The target is an ACT domain-containing protein from Bacilli.

Target sequence: MKAIITVVGKDQKRIEAGVATKVVELGLKIDDISQTVLDEYFTMMAVVSSDEKKDFQSWKNSVSIFM

Starting nanobody, numbered sequentially rather than by an antibody scheme: EVQLVESGGGLVQAGGSLRLSCAASGFTVSIHYMTWYRQAPGKEREWVAAIFPLDFTNYADSVKGRFTISRDNSKNTVYLQMNSLKPEDTAVYYCNVLLFDGGGDSSDYWGQGTQVTVSS

Every structure and every effect on binding described here is predicted by computation, and none is measured.

The first design makes the change p.Asp108Tyr in the binder's CDR3, and computed binding goes down. Asp108 forms a salt bridge with target Lys13, whereas with tyrosine the nanobody cannot be placed reliably on the target. A bulky, neutral ring cannot pair with the lysine's charge as a carboxylate does, which probably accounts for the loss. The starting sequence remains the parent, meaning the best design so far and the one on which the next change is made.

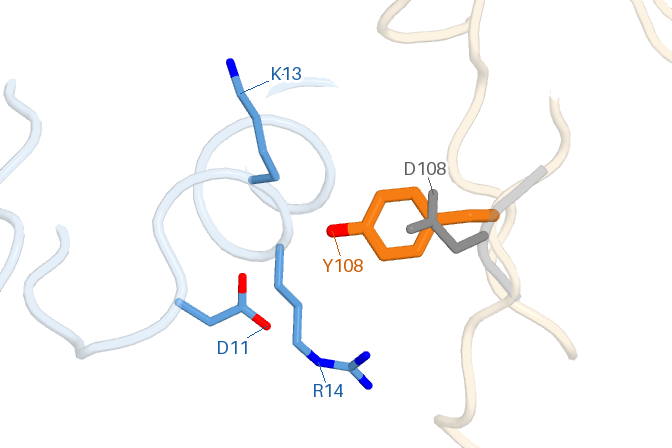
The p.Asp108Tyr site beside target Asp11, Lys13 and Arg14, with the old side chain in gray, the new one in orange and target residues in blue. Here and below, any dashes link polar atoms that lie close in one sampled model; some don't hold up in repeat predictions, and the text doesn't count them.

In CDR2, p.Pro53Thr is predicted to impair binding. The proline rests against Ala20 and Val24 on a target helix, and the threonine design has no dependable bound arrangement. Proline offers a small nonpolar surface and also restricts the backbone, so the more polar, more flexible threonine may weaken both the contact and the loop's shape. Pro53 stays.

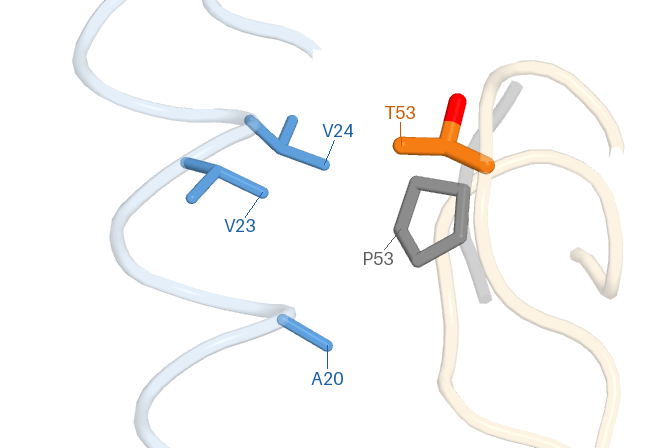
The p.Pro53Thr variant laid onto the parent's pose, near target Ala20, Val23 and Val24.

One residue along, p.Leu54Arg gives a predicted gain. Leucine lies against target Lys29, and arginine keeps that contact while adding a salt bridge to target Asp51. Its long aliphatic stem can stand in for leucine as its charged tip reaches the acid. This seems to outweigh the loss of packing between binder Ile31 and target Val24. The Arg54 design becomes the parent.

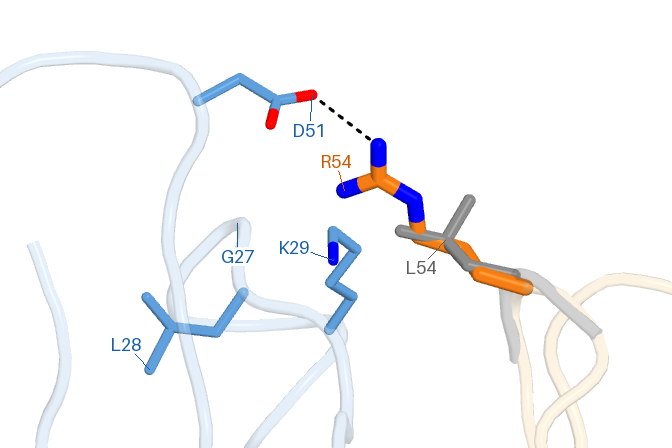
The change p.Leu54Arg among target Gly27, Leu28, Lys29 and Asp51.

With p.Ser106Glu in CDR3, computed binding is essentially unchanged. Serine's hydrogen bond to target Arg14 gives way to a salt bridge and packing with the same residue. However, Arg14 loses its contact with binder Phe100 and its hydrogen bond to the backbone of binder Gly104, so the new charge pair may only replace what it displaces. The parent keeps Ser106.

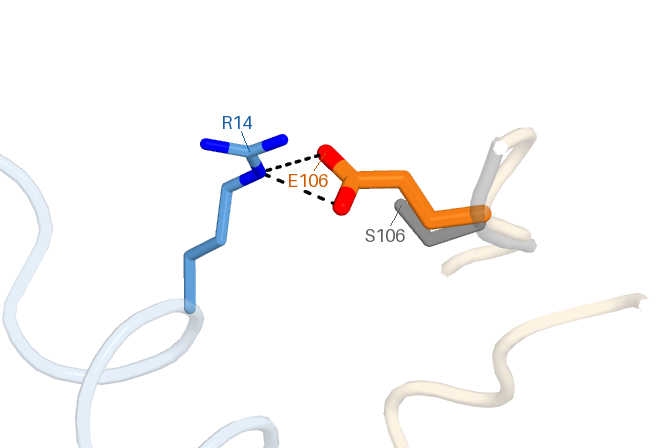
The change p.Ser106Glu next to target Arg14.

Also in CDR3, p.Gly103Asp is predicted to be tolerated, without benefit. Neither glycine nor aspartate makes a persistent contact with the target, so the added charge appears to have no partner. The change is not carried forward.

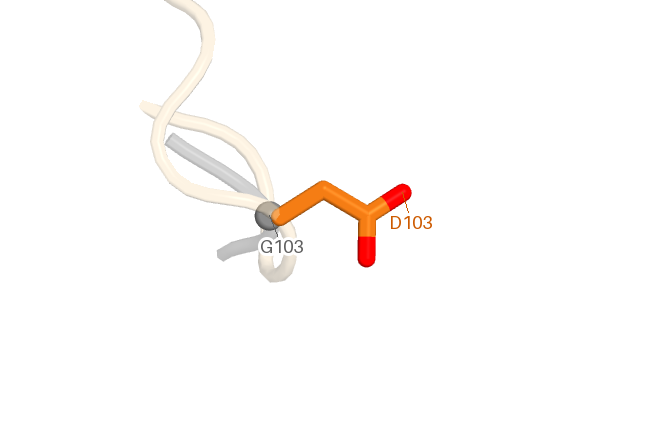
The p.Gly103Asp site, with no target residue near enough to be drawn.

The CDR3 change p.Leu98Phe leaves computed binding about level. Phenylalanine sits against target Lys13, Arg14 and Ala17, just as leucine does. Nearby, binder Phe100 loses contact with target Thr21, and the hydrogen bond from the binder's Gly104 backbone to target Arg14 disappears. The site seems to have room for a ring without rewarding it, and Leu98 is retained.

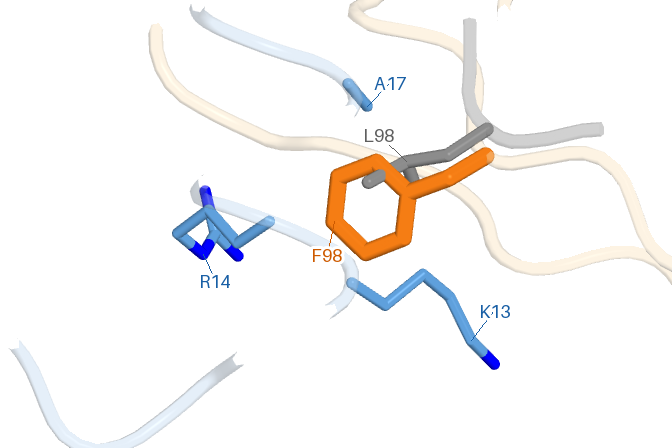
The change p.Leu98Phe with target Lys13, Arg14 and Ala17.

Shortening a CDR1 side chain with p.Ile31Val makes no appreciable difference to predicted binding. In this parent the isoleucine only grazes target Val24, and valine does the same, so there is probably little to lose by removing a methyl group. Ile31 stays.

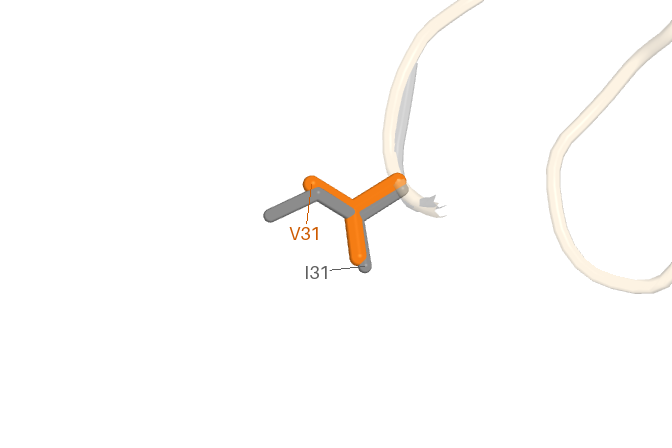
The p.Ile31Val site, where no target residue lies within drawing range.

Back in CDR3, p.Phe100Asn brings a predicted loss. The phenyl ring covers target Arg14, Ala17, Gly18 and Thr21, while asparagine holds no lasting contact. The hydrogen bond from binder Ser106 to target Arg14 also goes. Small residues such as alanine and glycine leave a shallow surface on a helix, which a large nonpolar side chain can plausibly cover better than a short amide. The parent keeps Phe100.

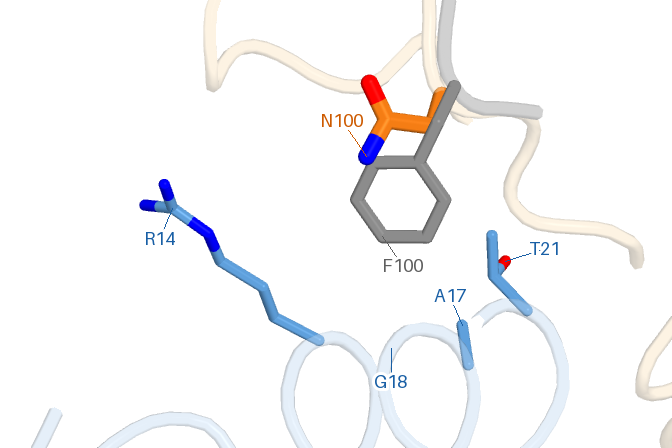
The change p.Phe100Asn alongside target Arg14, Ala17, Gly18 and Thr21.

The next design carries p.Asn58Arg in CDR2, and computed binding goes up sharply. Asparagine offers only a hydrogen bond to target Gln35. Arginine preserves that bond, lies along target Glu16, Ile33 and Gln35, and forms a salt bridge with Glu16. Binder Ile31 also regains its packing against target Val24. The likely advantage is reach combined with charge, since a single side chain now links the target's strand to an acid on its helix. This design, with Arg54 and Arg58, becomes the parent.

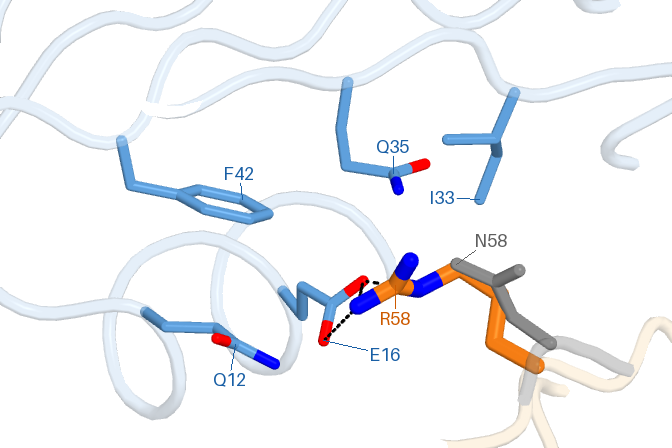
The change p.Asn58Arg among target Gln12, Glu16, Ile33, Gln35 and Phe42.

Adding a hydroxyl in CDR2 through p.Phe56Tyr is predicted to be neutral. Both rings lie along the target strand from Ile30 to Ile33, and tyrosine adds hydrogen bonds to target Asp32 and the backbone of target Ile33. Meanwhile, binder Arg54 loses its salt bridge to target Asp51. That loss, or the cost of taking the hydroxyl out of water, may cancel the new bonds. Phe56 is kept.

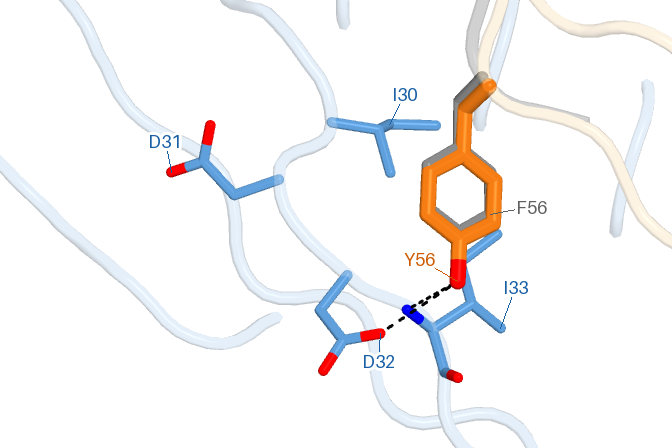
The change p.Phe56Tyr beside target Ile30, Asp31, Asp32 and Ile33.

In the same loop, p.Phe52Leu is predicted to be severely damaging. Phe52 fits between Glu16 and Ala20 on the target's helix and Ile30, Ile33 and Met44 on its strands. With leucine, no trustworthy complex emerges, so its contacts cannot be compared. Leucine is also hydrophobic, which suggests that this largely nonpolar pocket needs the size or flat shape of the ring. The change is dropped.

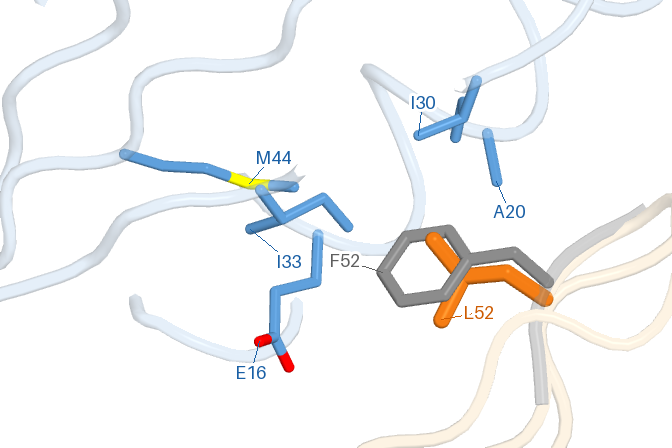
The p.Phe52Leu site with target Glu16, Ala20, Ile30, Ile33 and Met44.

With p.Arg58Pro, computed binding goes down steeply. Arginine's salt bridge to target Glu16, hydrogen bond to Gln35 and packing against Ile33 give way to a design with no convincing placement on the target. Proline has no charge, little reach and no hydrogen-bond donor, and it may also distort the binder's backbone. These possible causes cannot be separated here. Arg58 remains.

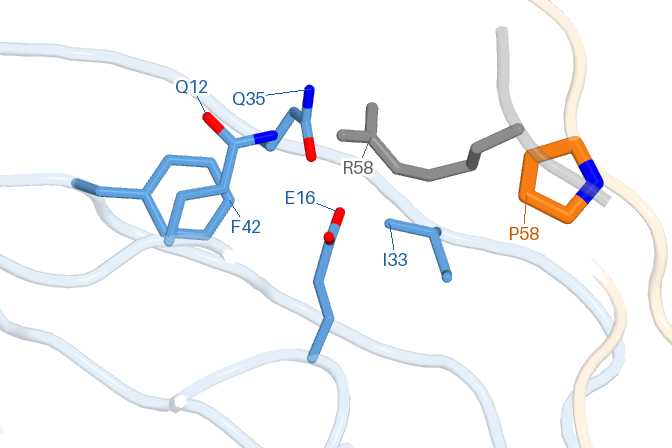
The p.Arg58Pro site with target Gln12, Glu16, Ile33, Gln35 and Phe42.

The CDR1 change p.Tyr33Ile produces a large predicted loss. Binder Tyr33 hydrogen-bonds to target Glu16 and leans on both Glu16 and Ala17. With isoleucine, the nanobody moves on the target and the new side chain meets target Lys22 instead. Binder Phe52 parts from target Ala20, and binder Arg58 loses its packing and salt bridge with Glu16. The tyrosine thus appears to help position its neighbours, and it stays.

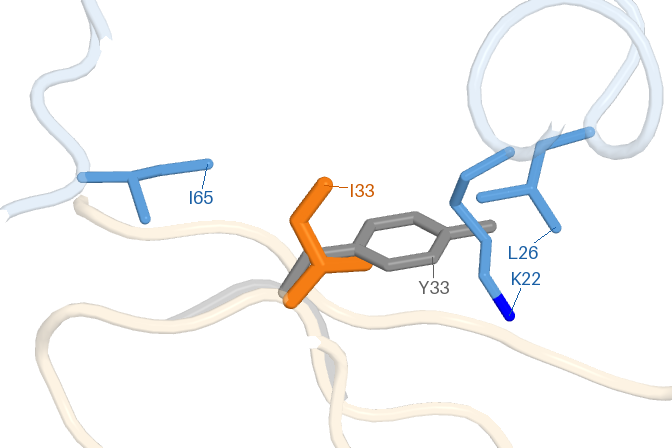
The change p.Tyr33Ile with the parent laid onto the new pose, near target Lys22, Leu26 and Ile65.

At the same position, p.Tyr33Val is predicted to impair binding greatly. Valine only brushes target Glu16, Ala17 and Ala20, and it cannot supply tyrosine's hydrogen bond. Again, binder Phe52 loses target Ala20 and binder Arg58 loses target Glu16. Both branched aliphatic replacements disturb the same neighbouring contacts, although neither shows whether the ring or the hydroxyl matters more. The parent is unchanged.

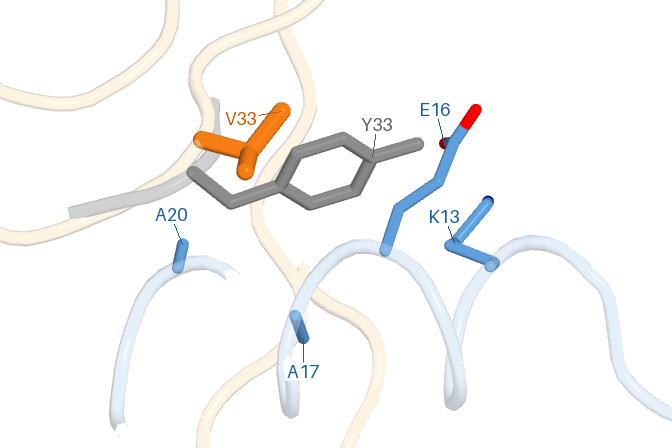
The change p.Tyr33Val with target Lys13, Glu16, Ala17 and Ala20.

For p.Phe56Leu in CDR2, the result is a large drop in computed binding. Leucine still touches target Ile30, Asp32 and Ile33 but no longer reaches Asp31. Packing is also lost between binder Arg58 and target Glu16, and between binder Asn96 and target Lys13. Since tyrosine is tolerated here, a broad aromatic face on the strand may be what keeps the wider interface seated. Phe56 stays.

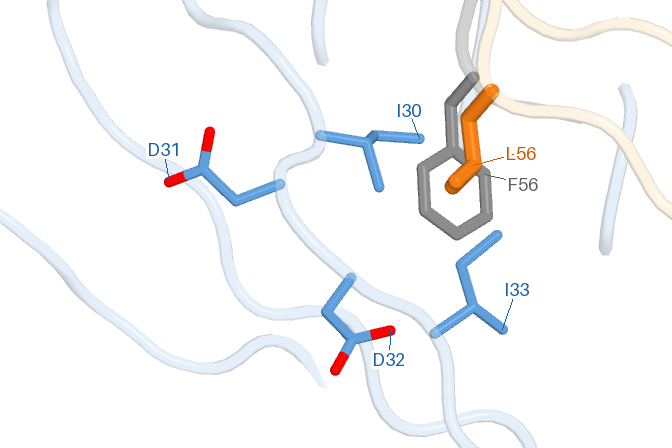
The change p.Phe56Leu along target Ile30, Asp31, Asp32 and Ile33.

In CDR3, p.Phe100Met is predicted to be tolerated, with computed binding much as before. In the current parent, Phe100 contacts target Ala17, Gly18 and Thr21, and methionine keeps Ala17 and Gly18. Set beside the asparagine design, this suggests that a sizeable nonpolar side chain is enough here, with or without a ring. The change is not adopted.

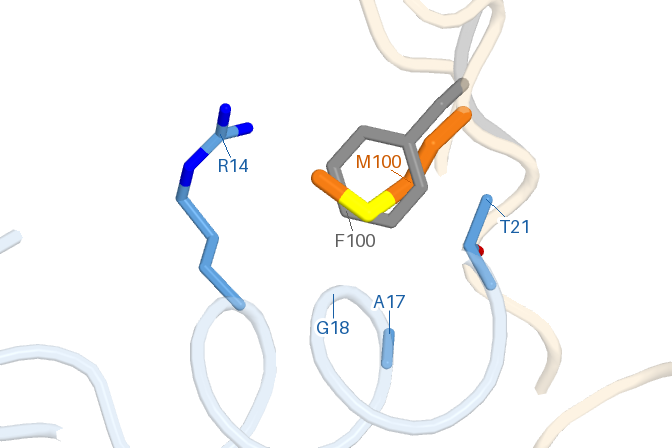
The change p.Phe100Met beside target Arg14, Ala17, Gly18 and Thr21.

The best design overall carries p.Leu54Arg and p.Asn58Arg. Its computed binding is far better than that of the starting nanobody, and its interface is predicted with moderate confidence.

Final sequence: EVQLVESGGGLVQAGGSLRLSCAASGFTVSIHYMTWYRQAPGKEREWVAAIFPRDFTRYADSVKGRFTISRDNSKNTVYLQMNSLKPEDTAVYYCNVLLFDGGGDSSDYWGQGTQVTVSS

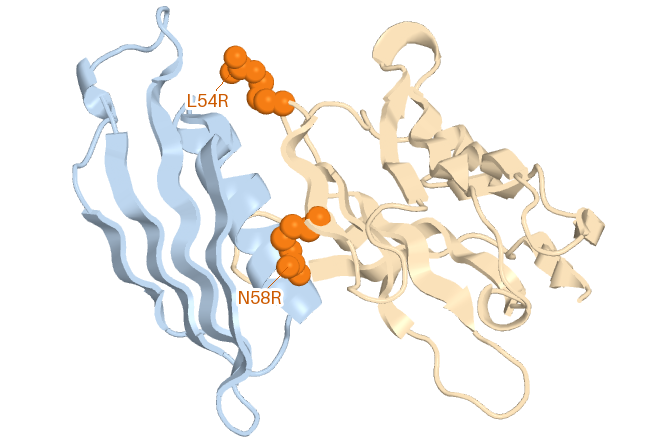
The whole final complex, with the target in pale blue, the binder in pale orange and the side chains that differ from the start as orange spheres.

Against this target, the predictions favor a binder with an aromatic core: Tyr33 on target Glu16 and Ala17, Phe52 between the helix and strands, and phenylalanine or tyrosine at position 56 along target Ile30 to Ile33. The predicted gains come from long, positively charged side chains that keep an existing contact while reaching a target acid. Binder Arg58 pairing with target Glu16 gives the larger gain, and binder Arg54 pairing with target Asp51 the smaller.

Around that core, the predictions favor keeping binder Pro53 against the helix, Asp108 opposite target Lys13, and substantial nonpolar side chains at binder positions 98 (leucine or phenylalanine) and 100 (phenylalanine or methionine). The changes tried at binder positions 31, 103 and 106 make little difference, and new polar bonds seem to offer little when existing ones are lost alongside them. The changes to avoid in the binder are smaller aliphatic residues at 33, 52 or 56, threonine at 53, proline at 58, a short polar residue at 100, and a neutral ring in place of the acid at 108.